Client: The target is a DUF7674 domain-containing protein from Spirosoma: MRTTIDQTNLRQLLAEQIPEAAATFKALPGGTSVFVTLHKLCEVTSVLAHQNRFRAVKHCLLAAEDLLLHAEPRISNAVCSVYVFQLSRLLDKRDARAEVIHYLLPKALRAEYRRQITSCLP

The starting design is a nanobody: QVQLAETGGGLVQPGGARTLSCAASESDGIPLFMGWYRQAPGKPRELVAEIVSLGLTSYGDSLKGRFTISRDNAANTVNLQMNNLAPEDTALYYCNADDFPDRDKGYYWGQGTQVTVSS

Backbone model:
């Protein structure tokens, strides 16, 4: 039976899905909010991208995709409002790194990114 | 379905150099990721180097500077130049390719090639 993704299992799920940053998520205090956790996920994604560790970036993006599709509404909303919103800073650049991240974007994250950039244009 | 064939393993003396090569075949296109992992007896498999089709590279934390990965997209091959080899580099070296976006698909592994650095 599939366990619903909520605040009680979020940190463990991220540590399991992102081995490259497992220690980072395990180190978060037990009461860390969903909002702060998703900020950390974006920070981890950005650091890995600057290191050209794109398989690890893929793991971060897939974890965020799972949260968007399968987590409780508070978490899935934070994926949109925190993670995708902040990730746009990497995606909007005109360099090879941004191009790789664009190729890596899973379907639901890609759709949300496109929704956000079209909502902000004049 | 991607097929990976590694070559270039064997016995090498400490301080020596070796180039591993991996040819990818049966792919519908150029895999986004190609790279090398290694596994020494009793240890977990670890990343050695990876390269994306656009040419960006990354290396395992302790391997930067001695190892260089390169990729020929026209030949669909990836090479790992290993320099200044030491006994701790002895391991089974695996070529890997990965296609986005399927989590459960796209991970293709070669059978591995043994590199043994004599003590």
């Amino acid at each position: 039976m599939r366990t619903t993704i909520d605040q009680t299992n979020l940190r463990q799920l991220l540590a399991e899905q992102i081995p490259e940053a497992a220690a980072t998520f395990k180190a978060l205090p037990g009461g860390t909010s969903v909002f702060v956790t998703l900020h950390k996920l974006c920070e981890v994604t950005s650091v890995l991208a600057h290191q050209n560790r794109f398989r690890a970036v893929k793991h971060c993006l897939l974890a965020a995709e799972d949260l968007l599709l399968h987590a409780e509404p508070r978490i899935s909303n934070a994926v949109c409002s925190v993670y995708v919103f902040q990730l746009s800073r990497l995606l909007d650049k005109r360099d090879a790194r941004a191009e790789v991240i664009h190729y890596l974007l899973p379907k639901a994250l890609r759709a949300e990114y496109r929704r956000q950039i079209t909502s902000c244009l004049p | 379905q991607v097929q990976l064939a590694e070559t270039g393993g064997g016995l090498v003396q400490p301080g020596g150099a070796r180039t591993l090569s991996c040819a990818a075949s049966e792919s519908d296109g150029i895999p986004l990721f190609m790279g090398w992992y290694r596994q020494a007896p009793g240890k977990p498999r670890e990343l050695v180097a990876e390269i994306v089709s656009l040419g960006l590279t990354s290396y395992g934390d302790s391997l930067k500077g001695r190892f260089t990965i390169s990729r020929d997209n026209a030949a669909n091959t990836v090479n790992l130049q290993m320099n200044n080899l030491a006994p701790e580099d002895t391991a089974l070296y695996y070529c890997n390719a990965d296609d986005f976006p399927d989590r459960d698909k796209g991970y293709y592994w070669g059978q591995g090639t043994q590199v043994t650095v004599s003590s």

How does it sit?

Consultant: All structures and outcomes here come from computation rather than measurement. Numbering runs sequentially along each chain, without an antibody scheme.

The binder's CDR1 lays Phe33 against the target's helical Phe54, Arg55 and Leu104. In CDR2, Glu50 forms a salt bridge with target Arg55, while Leu56 rests against target Asn52, Phe54, Ala96 and Arg97. In CDR3, Asp98 pairs with target Lys58, and Arg103 with target Asp66.

Client: Summarise what L54A+Y107E does to binding.

Consultant: Greatly enhanced binding is predicted. In CDR3, Tyr107's hydrogen bond to target His59 gives way to a Glu107 salt bridge with target Arg55. In CDR2, Leu54 lay against target Glu99 and Val100, whereas alanine only grazes the surface. Binder Asp99 also takes over target Lys58 from Asp98. The added charge pairing plausibly helps, though neither change is isolated. This mutant becomes the parent sequence.

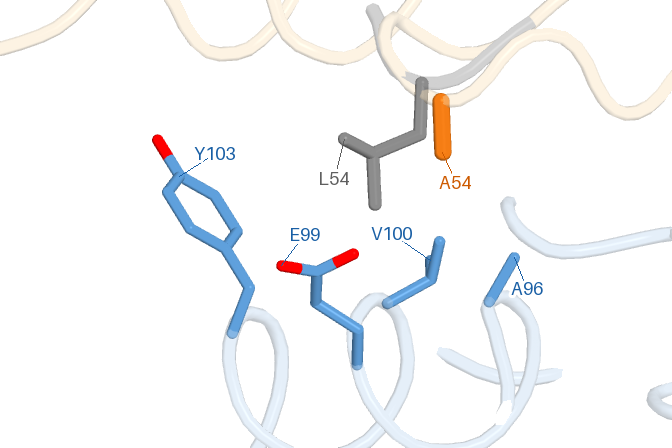
L54A beside target Ala96, Glu99, Val100 and Tyr103, with the old side chain gray, the new one orange and target residues blue. These views use one predicted model apiece and draw its polar contacts as dashes; the text counts only contacts that most of the models share.

Client: Is S58W+K105P expected to bind less well than the parent sequence?

Consultant: No, better binding is expected. CDR2's Ser58 only brushes the target's loop in the parent sequence, while tryptophan lays its broad ring against target Arg53. Binder position 105 makes no lasting contact either way, although proline might stiffen CDR3. Both changes carry forward.

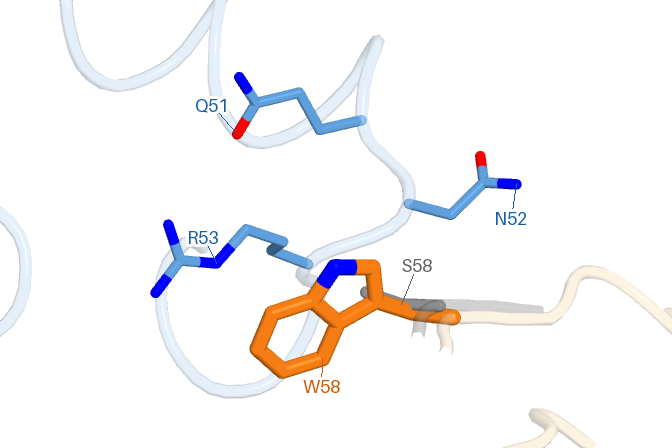
S58W with target Gln51, Asn52 and Arg53.

Client: Does T57G+E107K improve binding, or is it a liability?

Consultant: It's a predicted liability. Binder Gly57 keeps the backbone hydrogen bond to target Asn52, but Lys107 loses the salt bridge with target Arg55, and binder Asp99 lets go of target Lys58. Putting a positive charge near arginine is the likely cost. The parent sequence stays.

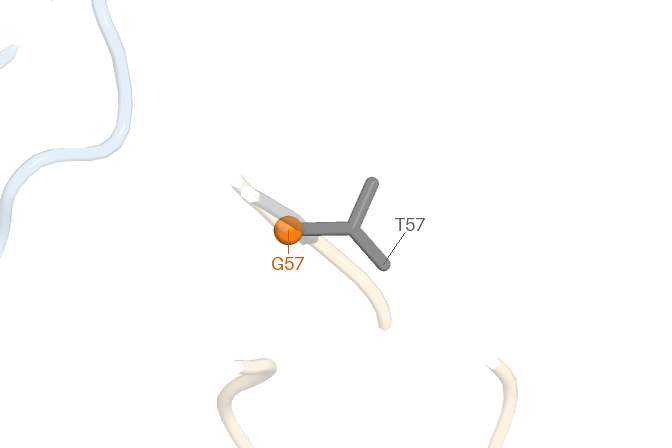
T57G, with no target residue close enough to draw.

Client: What is the binding consequence of F33L+L56F+N96Y?

Consultant: Sharply reduced binding is predicted. Binder Leu33 keeps its neighbours and Phe56 adds target Val100, but CDR3's Tyr96 only leans on target Arg55, where asparagine made a hydrogen bond. Despite gains elsewhere, binder Glu50 loses its Arg55 salt bridge and Thr57 its bond to target Asn52. The larger rings may displace these polar partners.

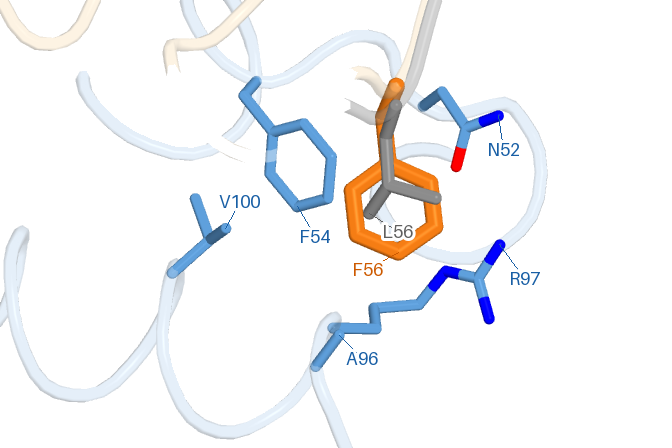
L56F among target Asn52, Phe54, Ala96, Arg97 and Val100.

Client: Is E50Y+V52T predicted to bind less well than the parent sequence?

Consultant: Yes, much weaker binding is predicted. Binder Tyr50 hydrogen-bonds to the backbone of target Phe54 and Arg55, but cannot supply glutamate's salt bridge. Binder position 52 moves from target Phe54 to Val100. The new hydrogen bonds seem a poor exchange for the charge pair.

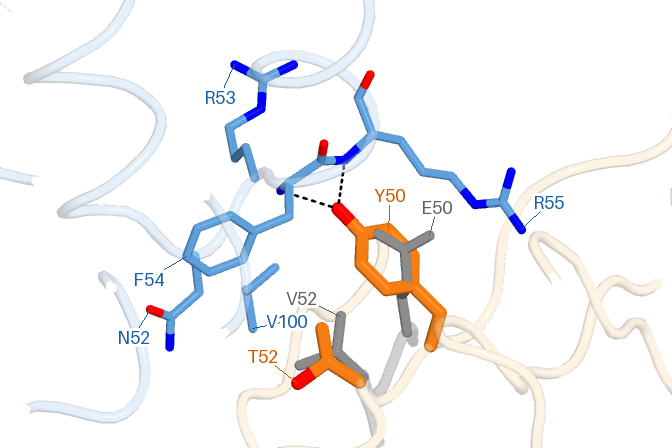
E50Y+V52T with target Asn52, Arg53, Phe54, Arg55 and Val100.

Client: Is F33T+L56W an improvement or a liability?

Consultant: It's a severe predicted liability, with no reliable placement on the target. Binder Phe33 and Leu56 both touch target Phe54 in the parent sequence. Shrinking one while enlarging the other may spoil that fit, but there are no dependable contacts to inspect.

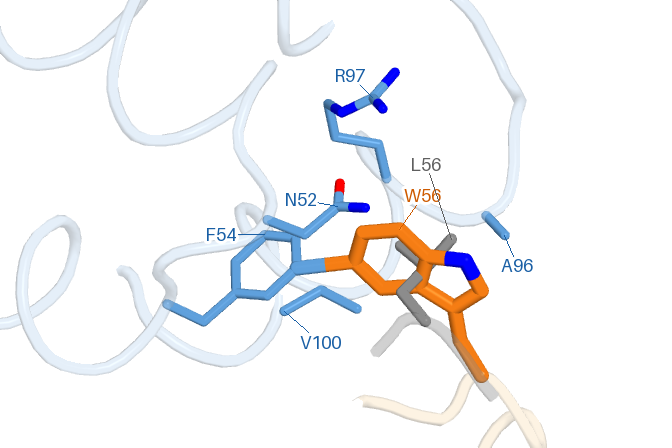
L56W with target Asn52, Phe54, Ala96, Arg97 and Val100.

Client: Sum up the effect of F33E+D99E.

Consultant: Greatly reduced binding is predicted. Binder Glu33 gains a salt bridge with target Arg55 but gives up the ring's contact with target Phe54. Binder Glu99 trades aspartate's salt bridge with target Lys58 for a backbone hydrogen bond to target Tyr103. Another acid apparently cannot make up for those losses.

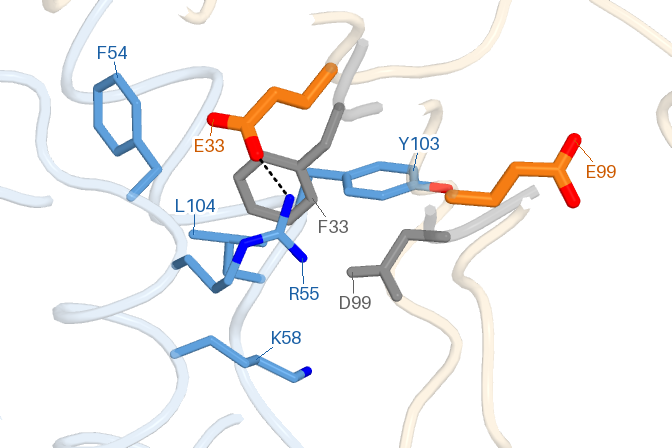
F33E+D99E with target Phe54, Arg55, Lys58, Tyr103 and Leu104.

Client: Is L32F+E50Y+D98N expected to bind less well than the parent sequence?

Consultant: Yes, far weaker binding is expected. Binder Glu50 and Asp98 both form salt bridges with target Arg55 in the parent sequence. Tyr50 has no stable contact, and Asn98 keeps only a hydrogen bond. The binder shifts, with CDR1's Phe32 touching target Val100 and Tyr103, where leucine touched Tyr103 and Leu104. Removing two acids probably loosens the hold on Arg55.

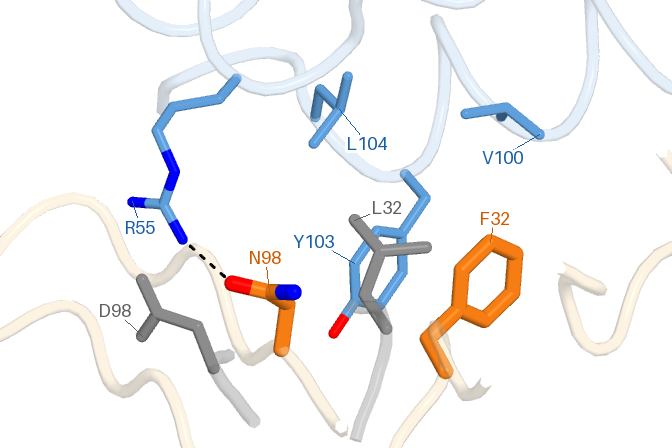
L32F+D98N with target Arg55, Val100, Tyr103 and Leu104.

Client: Does F33G+E50Q+T57Q help or hurt?

Consultant: It is predicted to hurt badly, and no convincing binding arrangement emerges. The binder loses both the Phe33 ring and the Glu50 charge, which plausibly leaves target Arg55 poorly held. Thr57 bonds to target Asn52 through its backbone, so glutamine's part is unclear.

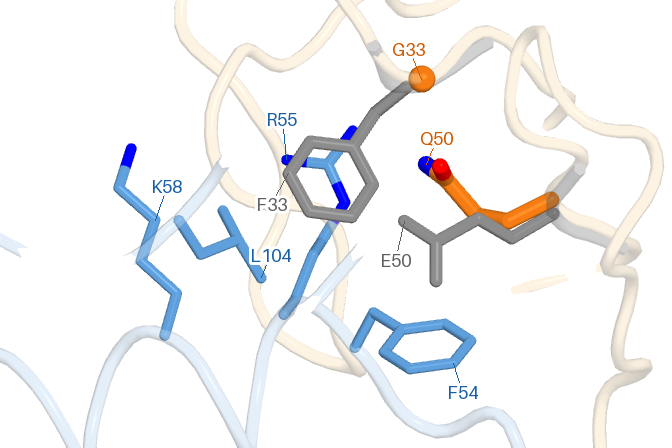
F33G+E50Q laid onto the parent sequence's pose, with target Phe54, Arg55, Lys58 and Leu104.

Client: How would you summarise L32I+F33A+V52Q?

Consultant: Greatly reduced binding is predicted, with the binder's position uncertain. In the parent sequence, Leu32 covers target Tyr103 and Leu104, while Phe33 and Val52 meet target Phe54. Alanine's small size and glutamine's polarity probably suit this hydrophobic patch poorly.

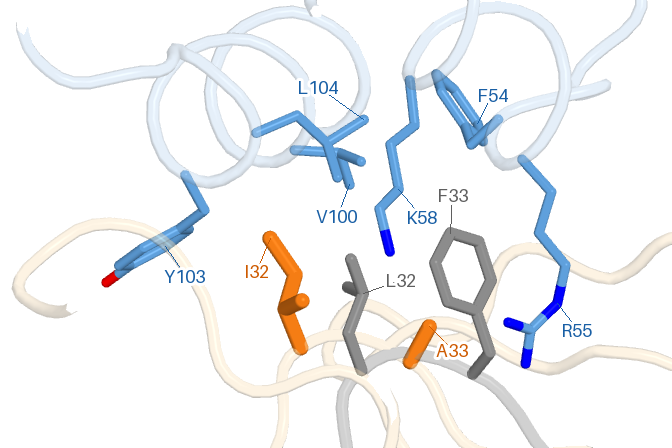
L32I+F33A with target Phe54, Arg55, Lys58, Val100, Tyr103 and Leu104.

Client: Would one anticipate T57Q+F100D falling below the parent sequence?

Consultant: Yes, much weaker binding is predicted. Binder Gln57 loses the backbone bond to target Asn52. CDR3's Phe100 has no lasting contact in the parent sequence, and aspartate only skims target Lys58. Binder Asp98 switches from target Arg55 to Lys58, which Asp99 releases. A third consecutive acid may disturb the loop's pairings.

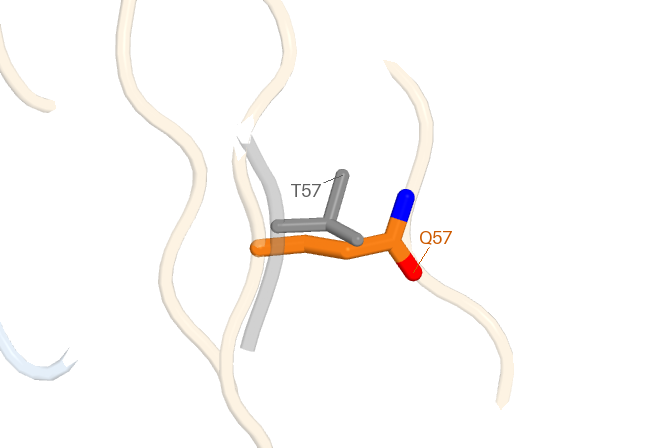
T57Q, with no target residue near enough to show.

Client: Is F33L+L56F+F100M a benefit or a liability?

Consultant: It's a large predicted liability. Binder Met100 reaches target Lys58 and Pro106, and Phe56 adds target Val100, but Leu33 leaves target Arg55. The binder's Thr57 hydrogen bond and Asp99 salt bridge also disappear. Both mutants containing F33L+L56F lose that Thr57 bond, suggesting the pair unsettles CDR2.

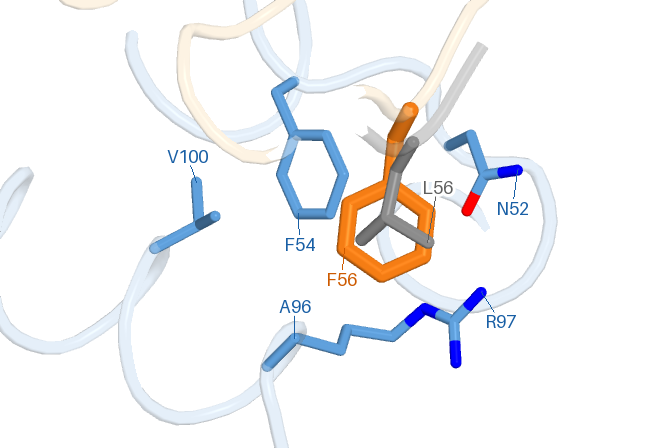
L56F surrounded by target Asn52, Phe54, Ala96, Arg97 and Val100.

Client: Summarise the consequence of W58Q+F100G+D102G.

Consultant: Enhanced binding is predicted. Binder Gln58 still lies against target Arg53, so that contact needs no ring. Binder positions 100 and 102, previously without stable contacts, now both hydrogen-bond to target Lys58 through their backbones. Binder Pro101 gains target Tyr103, and binder Arg103 regains target Leu62 and Asp66, although the Val52 contact with target Phe54 and the Asp99 salt bridge go. Glycine's flexibility may let CDR3 settle closer. All three changes join the parent sequence.

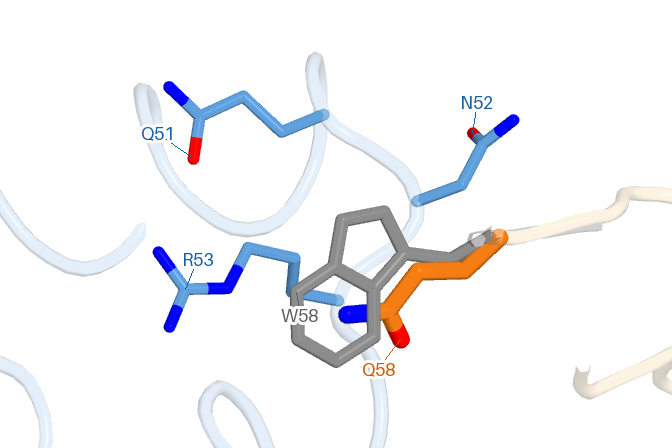
W58Q with target Gln51, Asn52 and Arg53.

Client: Is D28N+S53A expected to bind less well than the parent sequence?

Consultant: No, comparable binding is expected. Neither binder position, in CDR1 and CDR2 respectively, holds the target before or after, which fits the lack of effect. The parent sequence is unchanged.

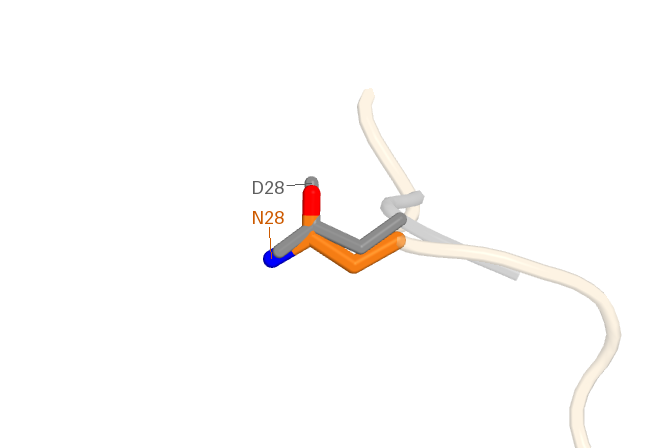
D28N, with no target residue within drawing range.

Client: Does F33K+Q58V+E107Y improve binding, or is it a liability?

Consultant: It's a major predicted liability, leaving no trustworthy pose. Lysine replaces the binder's ring beside target Arg55, while tyrosine removes an acid paired with that same arginine, so repulsion is plausible. Whether binder Val58 could keep glutamine's contact with target Arg53 is unknown.

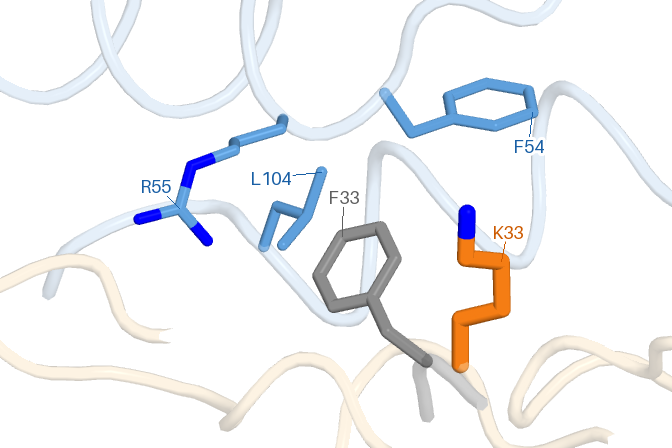
F33K with target Phe54, Arg55 and Leu104.

Client: What does L56N+T57R+R103Y mean for binding?

Consultant: Greatly reduced binding is predicted, without a dependable docked position. Asparagine makes the binder's contact with target Phe54 and Ala96 polar, Arg57 adds positive charge near an already basic loop, and tyrosine cannot replace binder Arg103's salt bridge with target Asp66. Any of these could contribute.

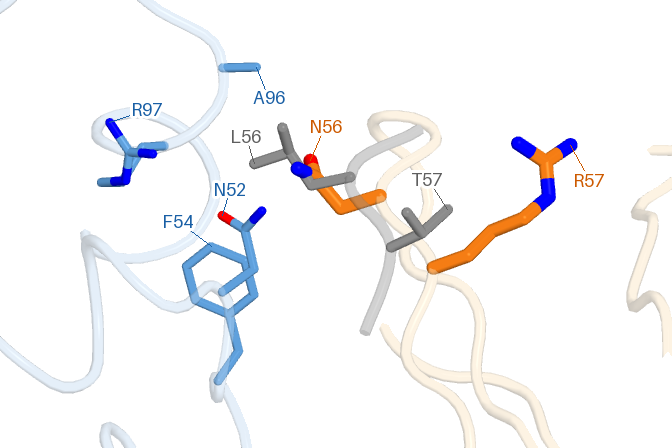
L56N+T57R with target Asn52, Phe54, Ala96 and Arg97.

Client: Is F33Y+D98F predicted to bind less well than the parent sequence?

Consultant: Yes, far weaker binding is predicted, and the placement is unresolved. Binder Tyr33 adds a hydroxyl where phenylalanine meets target Phe54, Arg55 and Leu104, while Phe98 replaces an acid paired with Arg55. The lost charge could be enough, so tyrosine's own effect remains uncertain.

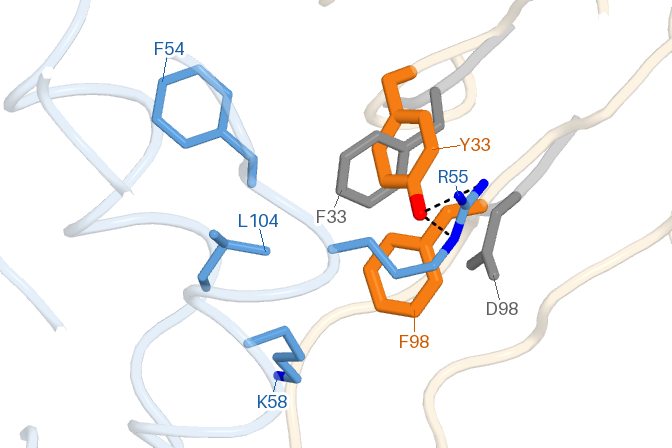
F33Y+D98F with target Phe54, Arg55, Lys58 and Leu104.

Client: Does F33E+P101L help binding or hinder it?

Consultant: It is predicted to hinder it greatly. Binder Glu33 makes a salt bridge and a hydrogen bond with target Arg55, but abandons target Phe54 and Leu104. Binder Leu101 only brushes target Tyr103, against which proline sat firmly. Again, added charge seems a poor substitute for hydrophobic contact.

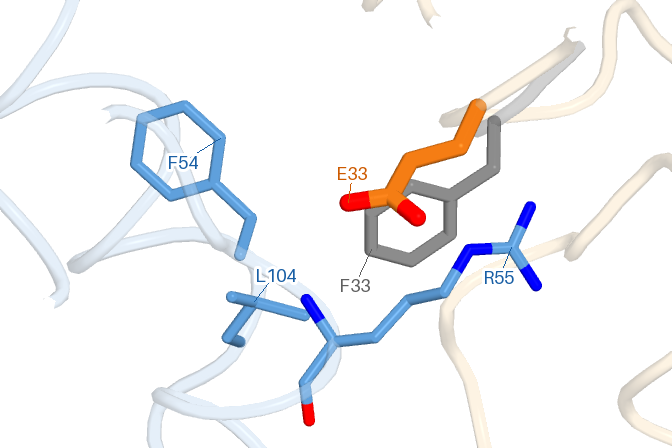
F33E with target Phe54, Arg55 and Leu104.

Client: Which design comes out best?

Consultant: The one carrying L54A+S58Q+F100G+D102G+K105P+Y107E. It has a confidently modelled interface and is predicted to bind far better than the start.

Its sequence is: QVQLAETGGGLVQPGGARTLSCAASESDGIPLFMGWYRQAPGKPRELVAEIVSAGLTQYGDSLKGRFTISRDNAANTVNLQMNNLAPEDTALYYCNADDGPGRDPGEYWGQGTQVTVSS

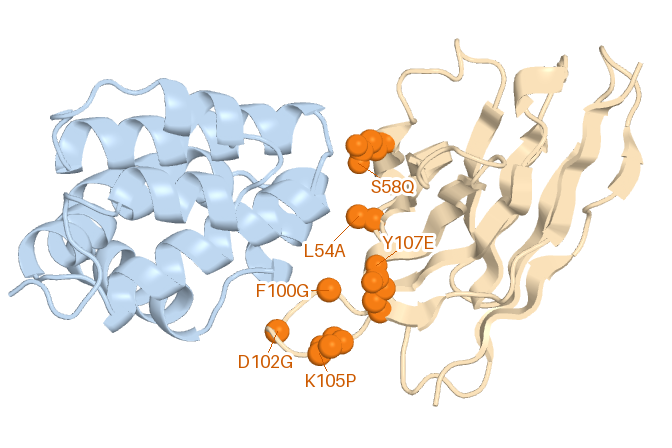
The whole final complex, with the target pale blue, the binder pale orange and side chains differing from the start as orange spheres.

Client: What does this target want from a binder?

Consultant: The predictions favor surrounding target Arg55 with acids at binder positions 50, 98 and 107, supported by a hydrogen bond from Asn96. They also favor binder Leu32, Phe33 and Leu56 over the hydrophobic patch of target Phe54, Ala96, Val100, Tyr103 and Leu104.

In CDR2, they favor keeping Thr57's backbone bond to target Asn52, with a side chain at 58 long enough to lie against target Arg53. In CDR3, they favor glycines at 100 and 102 presenting backbone to target Lys58, Pro101 against target Tyr103, and Arg103 paired with target Asp66.

They disfavor removing those acids, putting lysine near target Arg55, replacing binder Phe33, or making binder position 56 bulkier or polar. Because every mutant combines changes, these preferences are inferred from recurring patterns and contacts, and no single change is tested alone.